# Fitting a nanobody to ResD

How can one binder satisfy exposed backbone, greasy side chains and charges of both signs? This site on the transcriptional regulatory protein ResD from Actinomycetes presents them all, across strands, a helix and neighboring loops.

Target sequence: MGTILVVDDEPDLRFLAKRILTRAGHQVIAAGNGADALEAVRQVRPDLVVTDMMMPVMNGVELIRRLRADPVTAGIPILAASSDWHLAVEADAALAKPYGRADLVEAAERLLREGSDRR

Starting nanobody: QVQLQESGGGLVQAGGSLRLSCAASGRTDILKIVGWFRQAPGKEREFVATVNLITGRIVYADFVKGRFTLSRDNAKNMVYLQMNSLKPEDTAVYYCGASNSGMVSFRARGWDYWGQGTQVTVSS

The two are predicted to dock like this:
Amino acid sequence: MGTILVVDDEPDLRFLAKRILTRAGHQVIAAGNGADALEAVRQVRPDLVVTDMMMPVMNGVELIRRLRADPVTAGIPILAASSDWHLAVEADAALAKPYGRADLVEAAERLLREGSDRR
Amino acid sequence: QVQLQESGGGLVQAGGSLRLSCAASGRTDILKIVGWFRQAPGKEREFVATVNLITGRIVYADFVKGRFTLSRDNAKNMVYLQMNSLKPEDTAVYYCGASNSGMVSFRARGWDYWGQGTQVTVSS
């Protein structure tokens, strides 16, 4: 169980990811772009960020760089859920779109577990 | 259930080339991701390259910059890393890793199976 921030500019995909991860027992916060994601992180520090890479206003690469640059958020695991994998190497892991429900849950839980083990 | 064996390491002059091989055996039908990491003395294992066996997509670490090419022979359960234009900073133990997850991890902790490693030493 953990708090997961889902960042995706596609409302249907954002809602779907939120539904999948909530049913898996996690608390989920959603944002439509990188700028809104950063604001959400300031309100509640998530245990995991799941982000699209190509988004308007602030894309996933810039979001990751901002999170890494701030010591408070630099250690948060990041899963890139994207079809643009050349950009995703900045994250901790990548999951190709389209993904299945089980793949998303497994990926999220692996990263949450790995983050907990570092402590 | 899955065994990985690396080979092809050795000593080479800067600018030279090596081809690493990774042979997979056992329950290879469960594998979704295969890739290469490396570990220099005193450092953590570092992502080098990976291939998704289902989609065929290959991802390289930024430091590779076209110098390394990952390829595979599915019939033989082999994955290869052709390393060209080698530099002294490429000196490390190179590990083949594999995962039964659809997620490609850029961290060593996200992988299920590891080989024993093969030493690559690049002299000045």

The structures here are modeled, so every effect on binding is a prediction rather than a measurement. Numbering runs sequentially along each chain, not by an antibody scheme. Each mutant is made from the working design, the best so far, and compared with it.

## CDR3 along the strand and helix

Q: What does Gly102Ser do in the binder's CDR3 loop?

A: Predicted binding is improved. Glycine only grazes target Ala94 and Leu95, whereas serine rests against target Asp103 and hydrogen-bonds to it. Giving that carboxylate a hydroxyl partner plausibly explains the gain. Ser102 joins the working design.

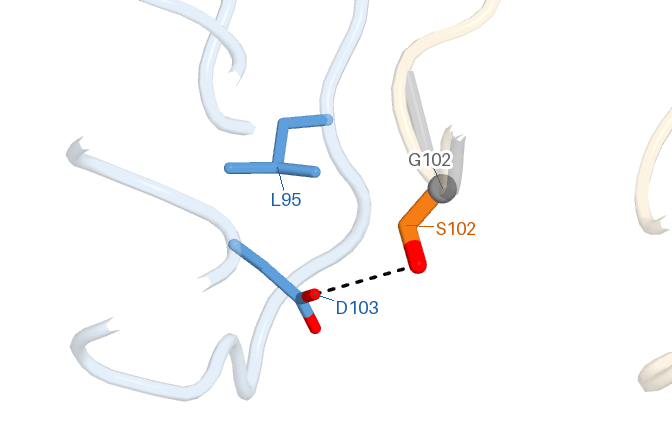
Gly102Ser is shown near target Leu95 and Asp103, with the old residue gray, the new one orange and the target blue. Only one of the repeated predictions is pictured each time, with dashes for its possible hydrogen bonds; the text follows the consensus of the predictions, so the two can differ.

Q: How do Phe106Ser and Arg109Gln fare together in CDR3?

A: They are expected to hurt and are dropped. The phenylalanine ring lies against target Ala88, Val89 and Asp92 through Ala94. Serine hydrogen-bonds to the backbone there but gives up that packing. Glutamine keeps arginine's contact with target Glu114, so the missing ring is the likelier cause, though neither change is tested alone.

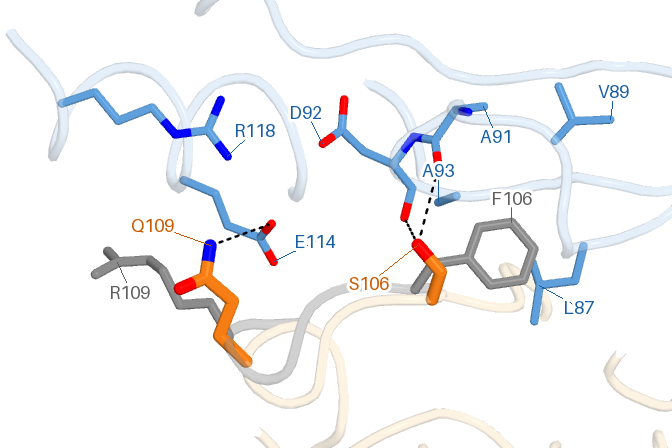
Phe106Ser and Arg109Gln appear with target Val89, Asp92, Ala93 and Glu114.

Q: Does Val104Leu, a larger CDR3 side chain, matter?

A: Predicted binding is essentially unchanged, and valine stays. Both residues touch target Trp85 and form a backbone hydrogen bond with target Ala94, so the extra carbon seems to add little.

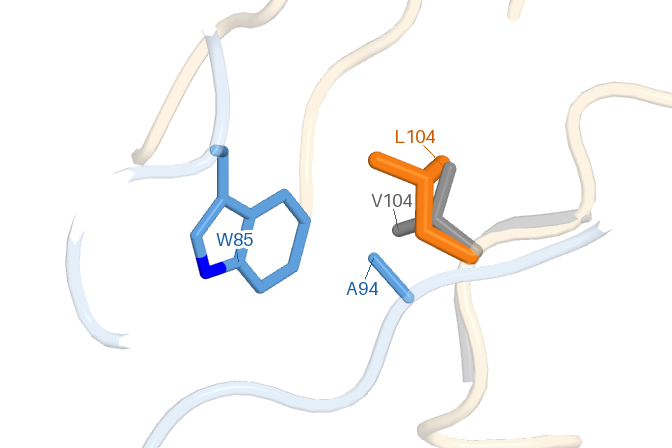
Val104Leu sits beside target Trp85 and Ala94.

## CDR2 and the loop around target Trp85

Q: What follows from Arg57Lys in CDR2?

A: The calculation has no real preference, so arginine remains. Lysine preserves the positive charge and the hydrogen bond to the backbone of target Ser83, while losing contact with target Trp85 at no evident cost.

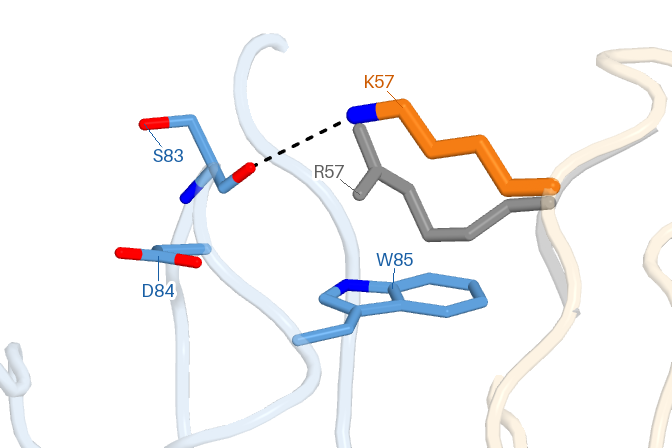
Arg57Lys is drawn with target Ser83, Asp84 and Trp85.

Q: What about Arg57Phe, paired with Ile33Thr in CDR1?

A: The pair is favored by the calculation, and both are kept. Phenylalanine gives up the bond to target Ser83 but lies against target Trp85, Ala94 and Ala96, a nonpolar surface suited to a ring. Binder Val104 also gains packing with target Ala94. Position 33 has no lasting contact either way, so the ring probably contributes more, though this mutant cannot separate them.

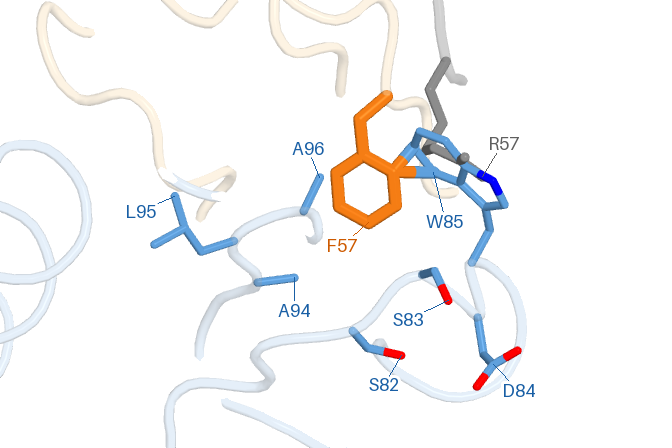
Arg57Phe appears among target Trp85, Ala94 and Ala96.

Q: What happens when Ile58Val shortens the next binder residue?

A: Predicted binding stays about level, and isoleucine is retained. It only brushes target Trp85, so little is lost when valine falls out of contact.

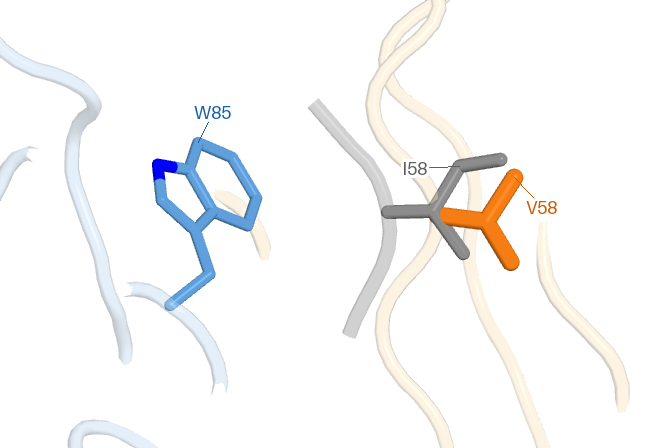
Ile58Val is shown near target Trp85.

## The helix face and the interface rim

Q: How does CDR3 respond to Ser101Asp with Gly110Phe?

A: Predicted binding hardly moves, and neither is adopted. Aspartate forms a salt bridge with target Arg110 but replaces a hydrogen bond to target Glu106 with like-charge proximity. Phenylalanine reaches target Leu111 and Glu114. Elsewhere, binder Lys32 pairs with target Glu106, while binder Asn100 loses its bond to target Arg110. Gains and losses may cancel.

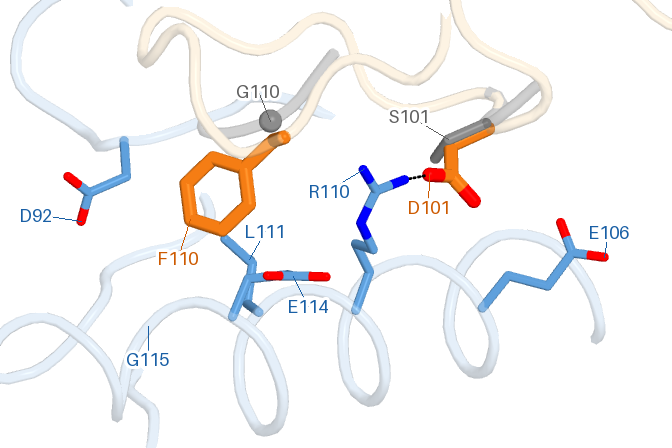
Ser101Asp and Gly110Phe appear with target Glu106, Arg110, Leu111 and Glu114.

Q: What does a polar residue, Ile58Thr, do in CDR2?

A: It is expected to help and is carried forward. Its own contacts do not explain why, since both residues merely skim target Trp85. The effect may be indirect: binder Tyr60 now meets that tryptophan, binder Arg107 gains a salt bridge with target Glu114, and binder Arg107 and Arg109 escape nearby positive charges on the target.

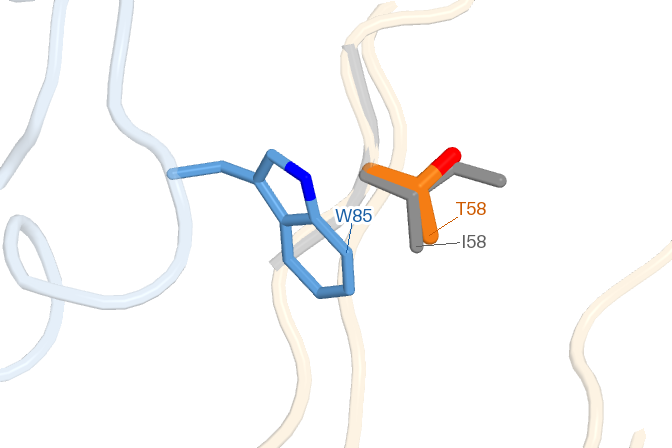
Ile58Thr lies near target Trp85.

Q: Does removing a CDR1 charge with Asp29Ser matter?

A: The change is computed to be about neutral and is left out. Neither residue holds a contact with the target.

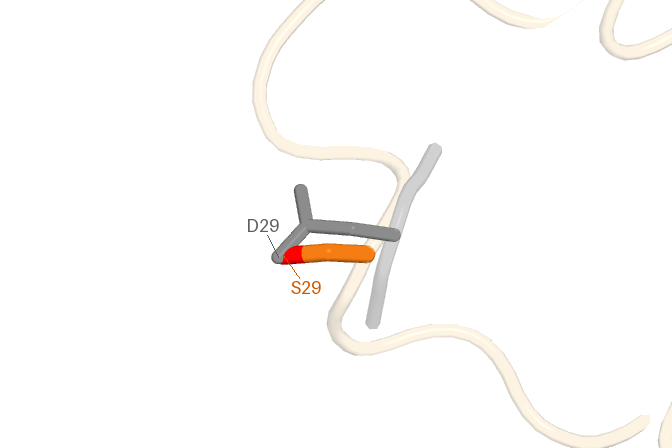
Asp29Ser is shown with no target residue close enough to draw.

Q: What comes of combining Val34Ala, Ile54Ser, Ser102Ala and Val104Leu across the three CDRs?

A: Predicted binding is improved, and all four enter the working design. Positions 34 and 54 stay clear of the target, Leu104 keeps valine's contacts with target Ala94, and Ala102 touches target Asp103 without serine's hydrogen bond. Binder Lys32 now forms a salt bridge with that aspartate, while binder Phe57 shifts from target Ala94 toward Ser82 and Ser83. This rearrangement may account for the gain, but no single change can be credited.

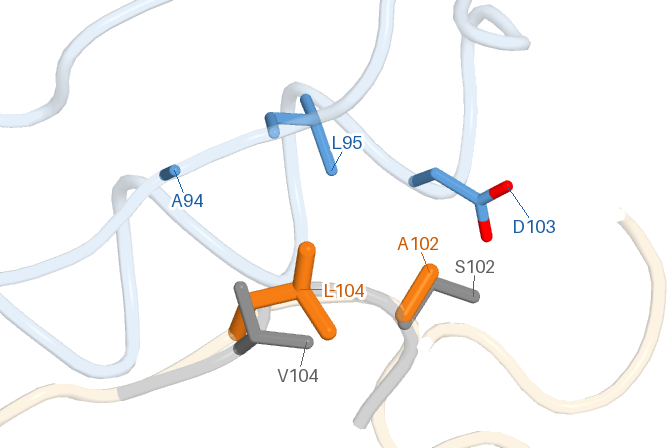
Ser102Ala and Val104Leu appear with target Ala94, Leu95 and Asp103.

## The CDR3 base and neighboring loops

Q: How do Ser99Lys and Ser105Gly fare in CDR3?

A: They are strongly disfavored by the calculation and discarded. Both positions have only glancing contacts before and after, which cannot explain so large an effect. Binder Asn100 does lose its bond to target Arg110, and binder Arg107 its packing with target Glu114. A bulky lysine or a flexible glycine might unsettle the loop.

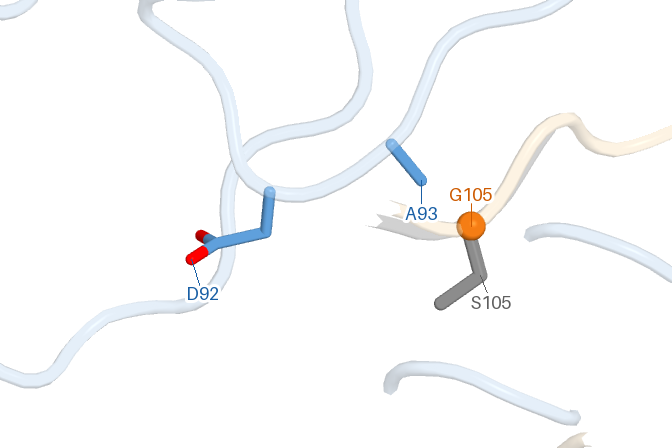
Ser105Gly is drawn beside target Asp92 and Ala93.

Q: And Ser99Thr with Asp112Ser, at opposite ends of CDR3?

A: Predicted binding is reduced, so neither is kept. Binder Asp112 forms a salt bridge with target Arg110, which neutral serine scarcely reaches. That loss is a reasonable explanation, although threonine, itself out of contact, could also disturb the loop.

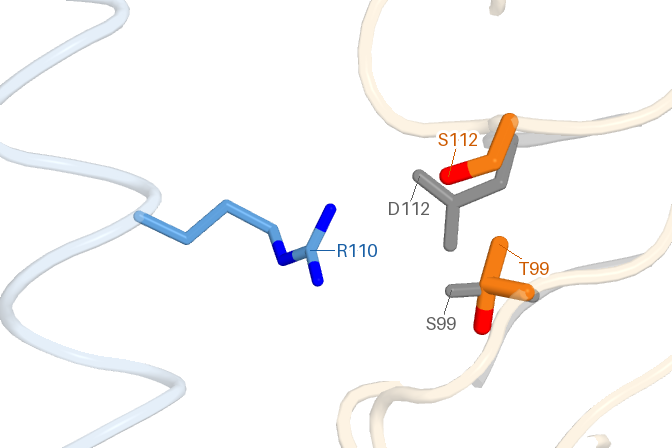
Ser99Thr and Asp112Ser appear with target Arg110.

Q: Does Asp29Ser behave differently in the present working design?

A: Predicted binding is again unchanged, and aspartate stays. The position remains off the interface. Some contacts elsewhere fade without apparent cost, including that of binder Phe57 with target Ser82.

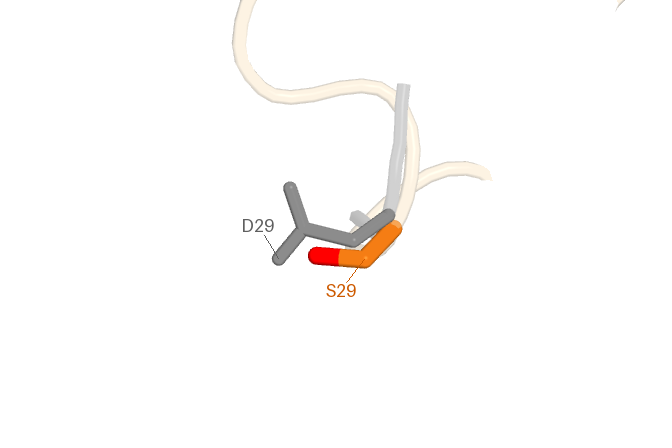
Asp29Ser appears with no target residue in drawing range.

Q: What does Thr55Ser do in CDR2?

A: It is expected to make little difference and is not adopted. Neither side chain engages the target, so the methyl group seems dispensable.

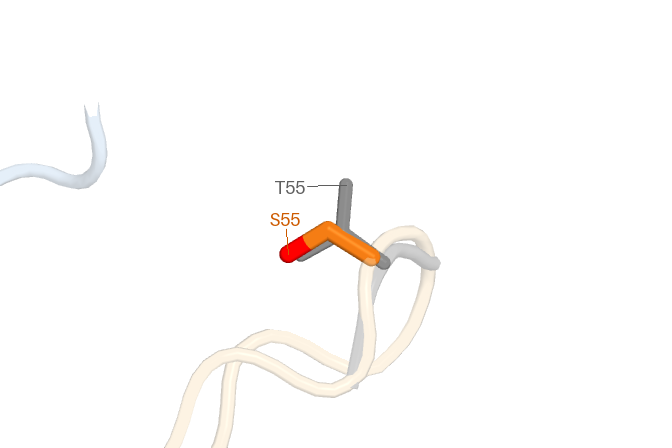
Thr55Ser is shown with no target residue near enough to include.

Q: What if Val59Glu adds a charge to CDR2?

A: The calculation disfavors it, and valine remains. Valine lightly touches target Ala94, whereas glutamate lies against target His86 and gains no salt bridge. The cost may come from drawing a carboxylate partly out of water without compensation.

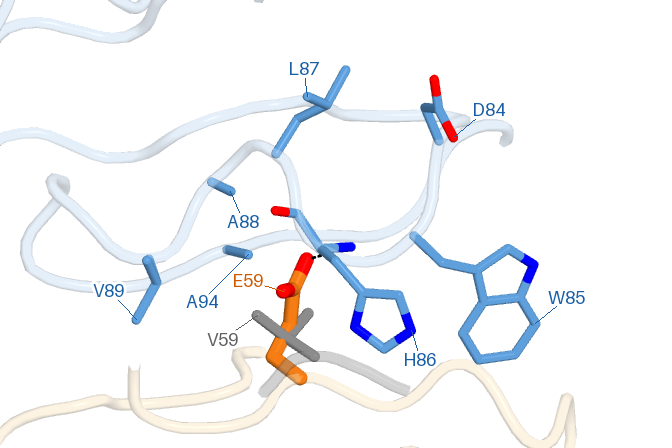
Val59Glu sits near target Trp85, His86 and Ala94.

## The target loops flanking the strand

Q: How do Asn100Asp, Ala102Pro, Arg107Ser and Asp112His act together in CDR3?

A: They are expected to hurt greatly, and all are dropped. Serine loses arginine's salt bridges to target Asp92 and Glu114. At target Arg110, binder Asp100 gains a salt bridge while His112 keeps only a hydrogen bond. Proline still touches target Asp103, but binder Lys32 no longer pairs with it. Losing arginine is a plausible cause, though the four changes are confounded.

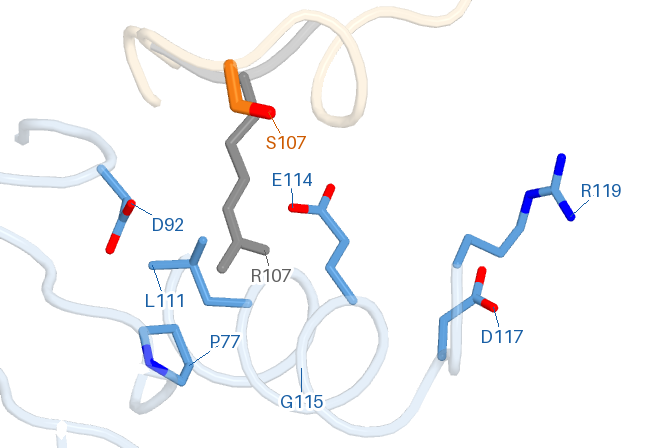
Arg107Ser appears with target Asp92, Glu114 and Gly115.

Q: What happens when Phe57Arg restores the original CDR2 residue?

A: Predicted binding is reduced, so phenylalanine stays. Its ring covers target Ser82, Ser83, Asp84 and Ala96, while arginine instead touches target Trp85 and bonds to the backbone of target Lys97. Binder Arg107 also loses its salt bridge to target Asp92. This single change suggests that the patch prefers a flat ring to a flexible cation.

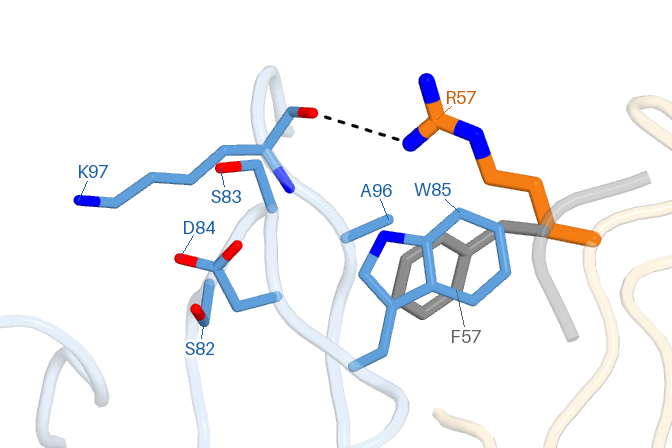
Phe57Arg is shown with target Ser82 through Trp85, Ala96 and Lys97.

Q: What does Arg107Thr do on its own in CDR3?

A: Predicted binding is sharply reduced, and arginine is retained. It bridges target Asp92 and Glu114 and hydrogen-bonds to the backbone of target Gly115. Short, uncharged threonine hardly reaches either acid, and binder Phe57 loses packing too. As the serine mutant also suggests, this position appears to need reach and positive charge.

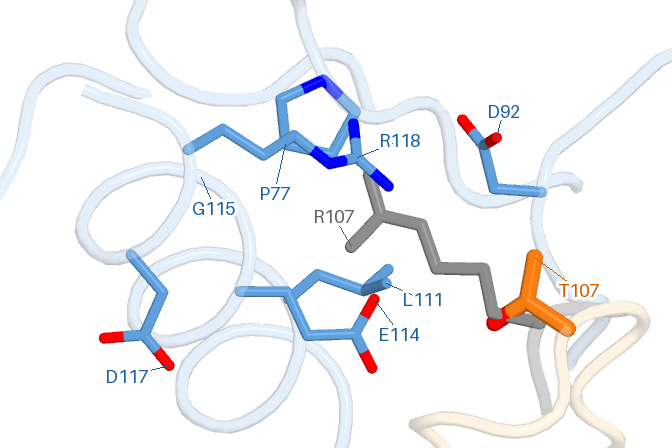
Arg107Thr is drawn with target Asp92, Glu114, Gly115 and Arg118.

## The whole interface

The best design carries Ile33Thr, Val34Ala, Ile54Ser, Arg57Phe, Ile58Thr, Gly102Ala and Val104Leu. Its predicted binding is greatly improved over the start, and its interface is modeled with confidence.

Final sequence: QVQLQESGGGLVQAGGSLRLSCAASGRTDILKTAGWFRQAPGKEREFVATVNLSTGFTVYADFVKGRFTLSRDNAKNMVYLQMNSLKPEDTAVYYCGASNSAMLSFRARGWDYWGQGTQVTVSS

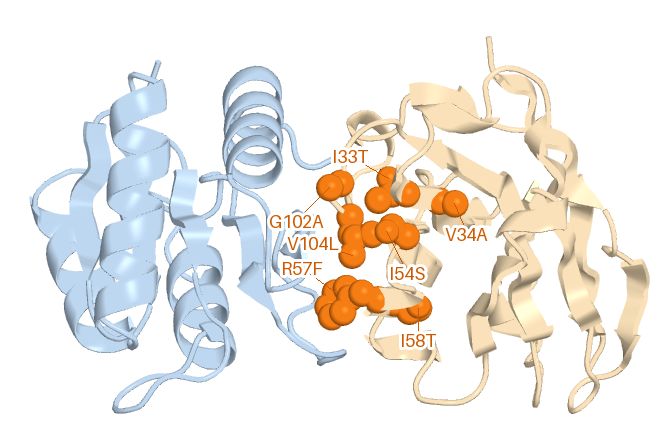
The final complex shows the target in pale blue and the binder in pale orange, with changed side chains as orange spheres.

The predictions favor a CDR3 that pairs its backbone with target Asp92 and Ala94 and supplies nonpolar side chains: Met103, valine or leucine at 104, and Phe106. Around these, they favor complementary charges, most clearly binder Arg107 between target Asp92 and Glu114, and probably binder Asp112 opposite target Arg110 and binder Lys32 opposite target Asp103. They also prefer phenylalanine at binder position 57, threonine at 58, and a small serine or alanine at 102.

They argue against a short neutral residue at binder position 107, a cation in place of the ring at 57, and glutamate at 59. Less certainly, because those changes come in pairs, they discourage removing the ring at 106 or the acid at 112, enlarging Ser99, or placing glycine at 105.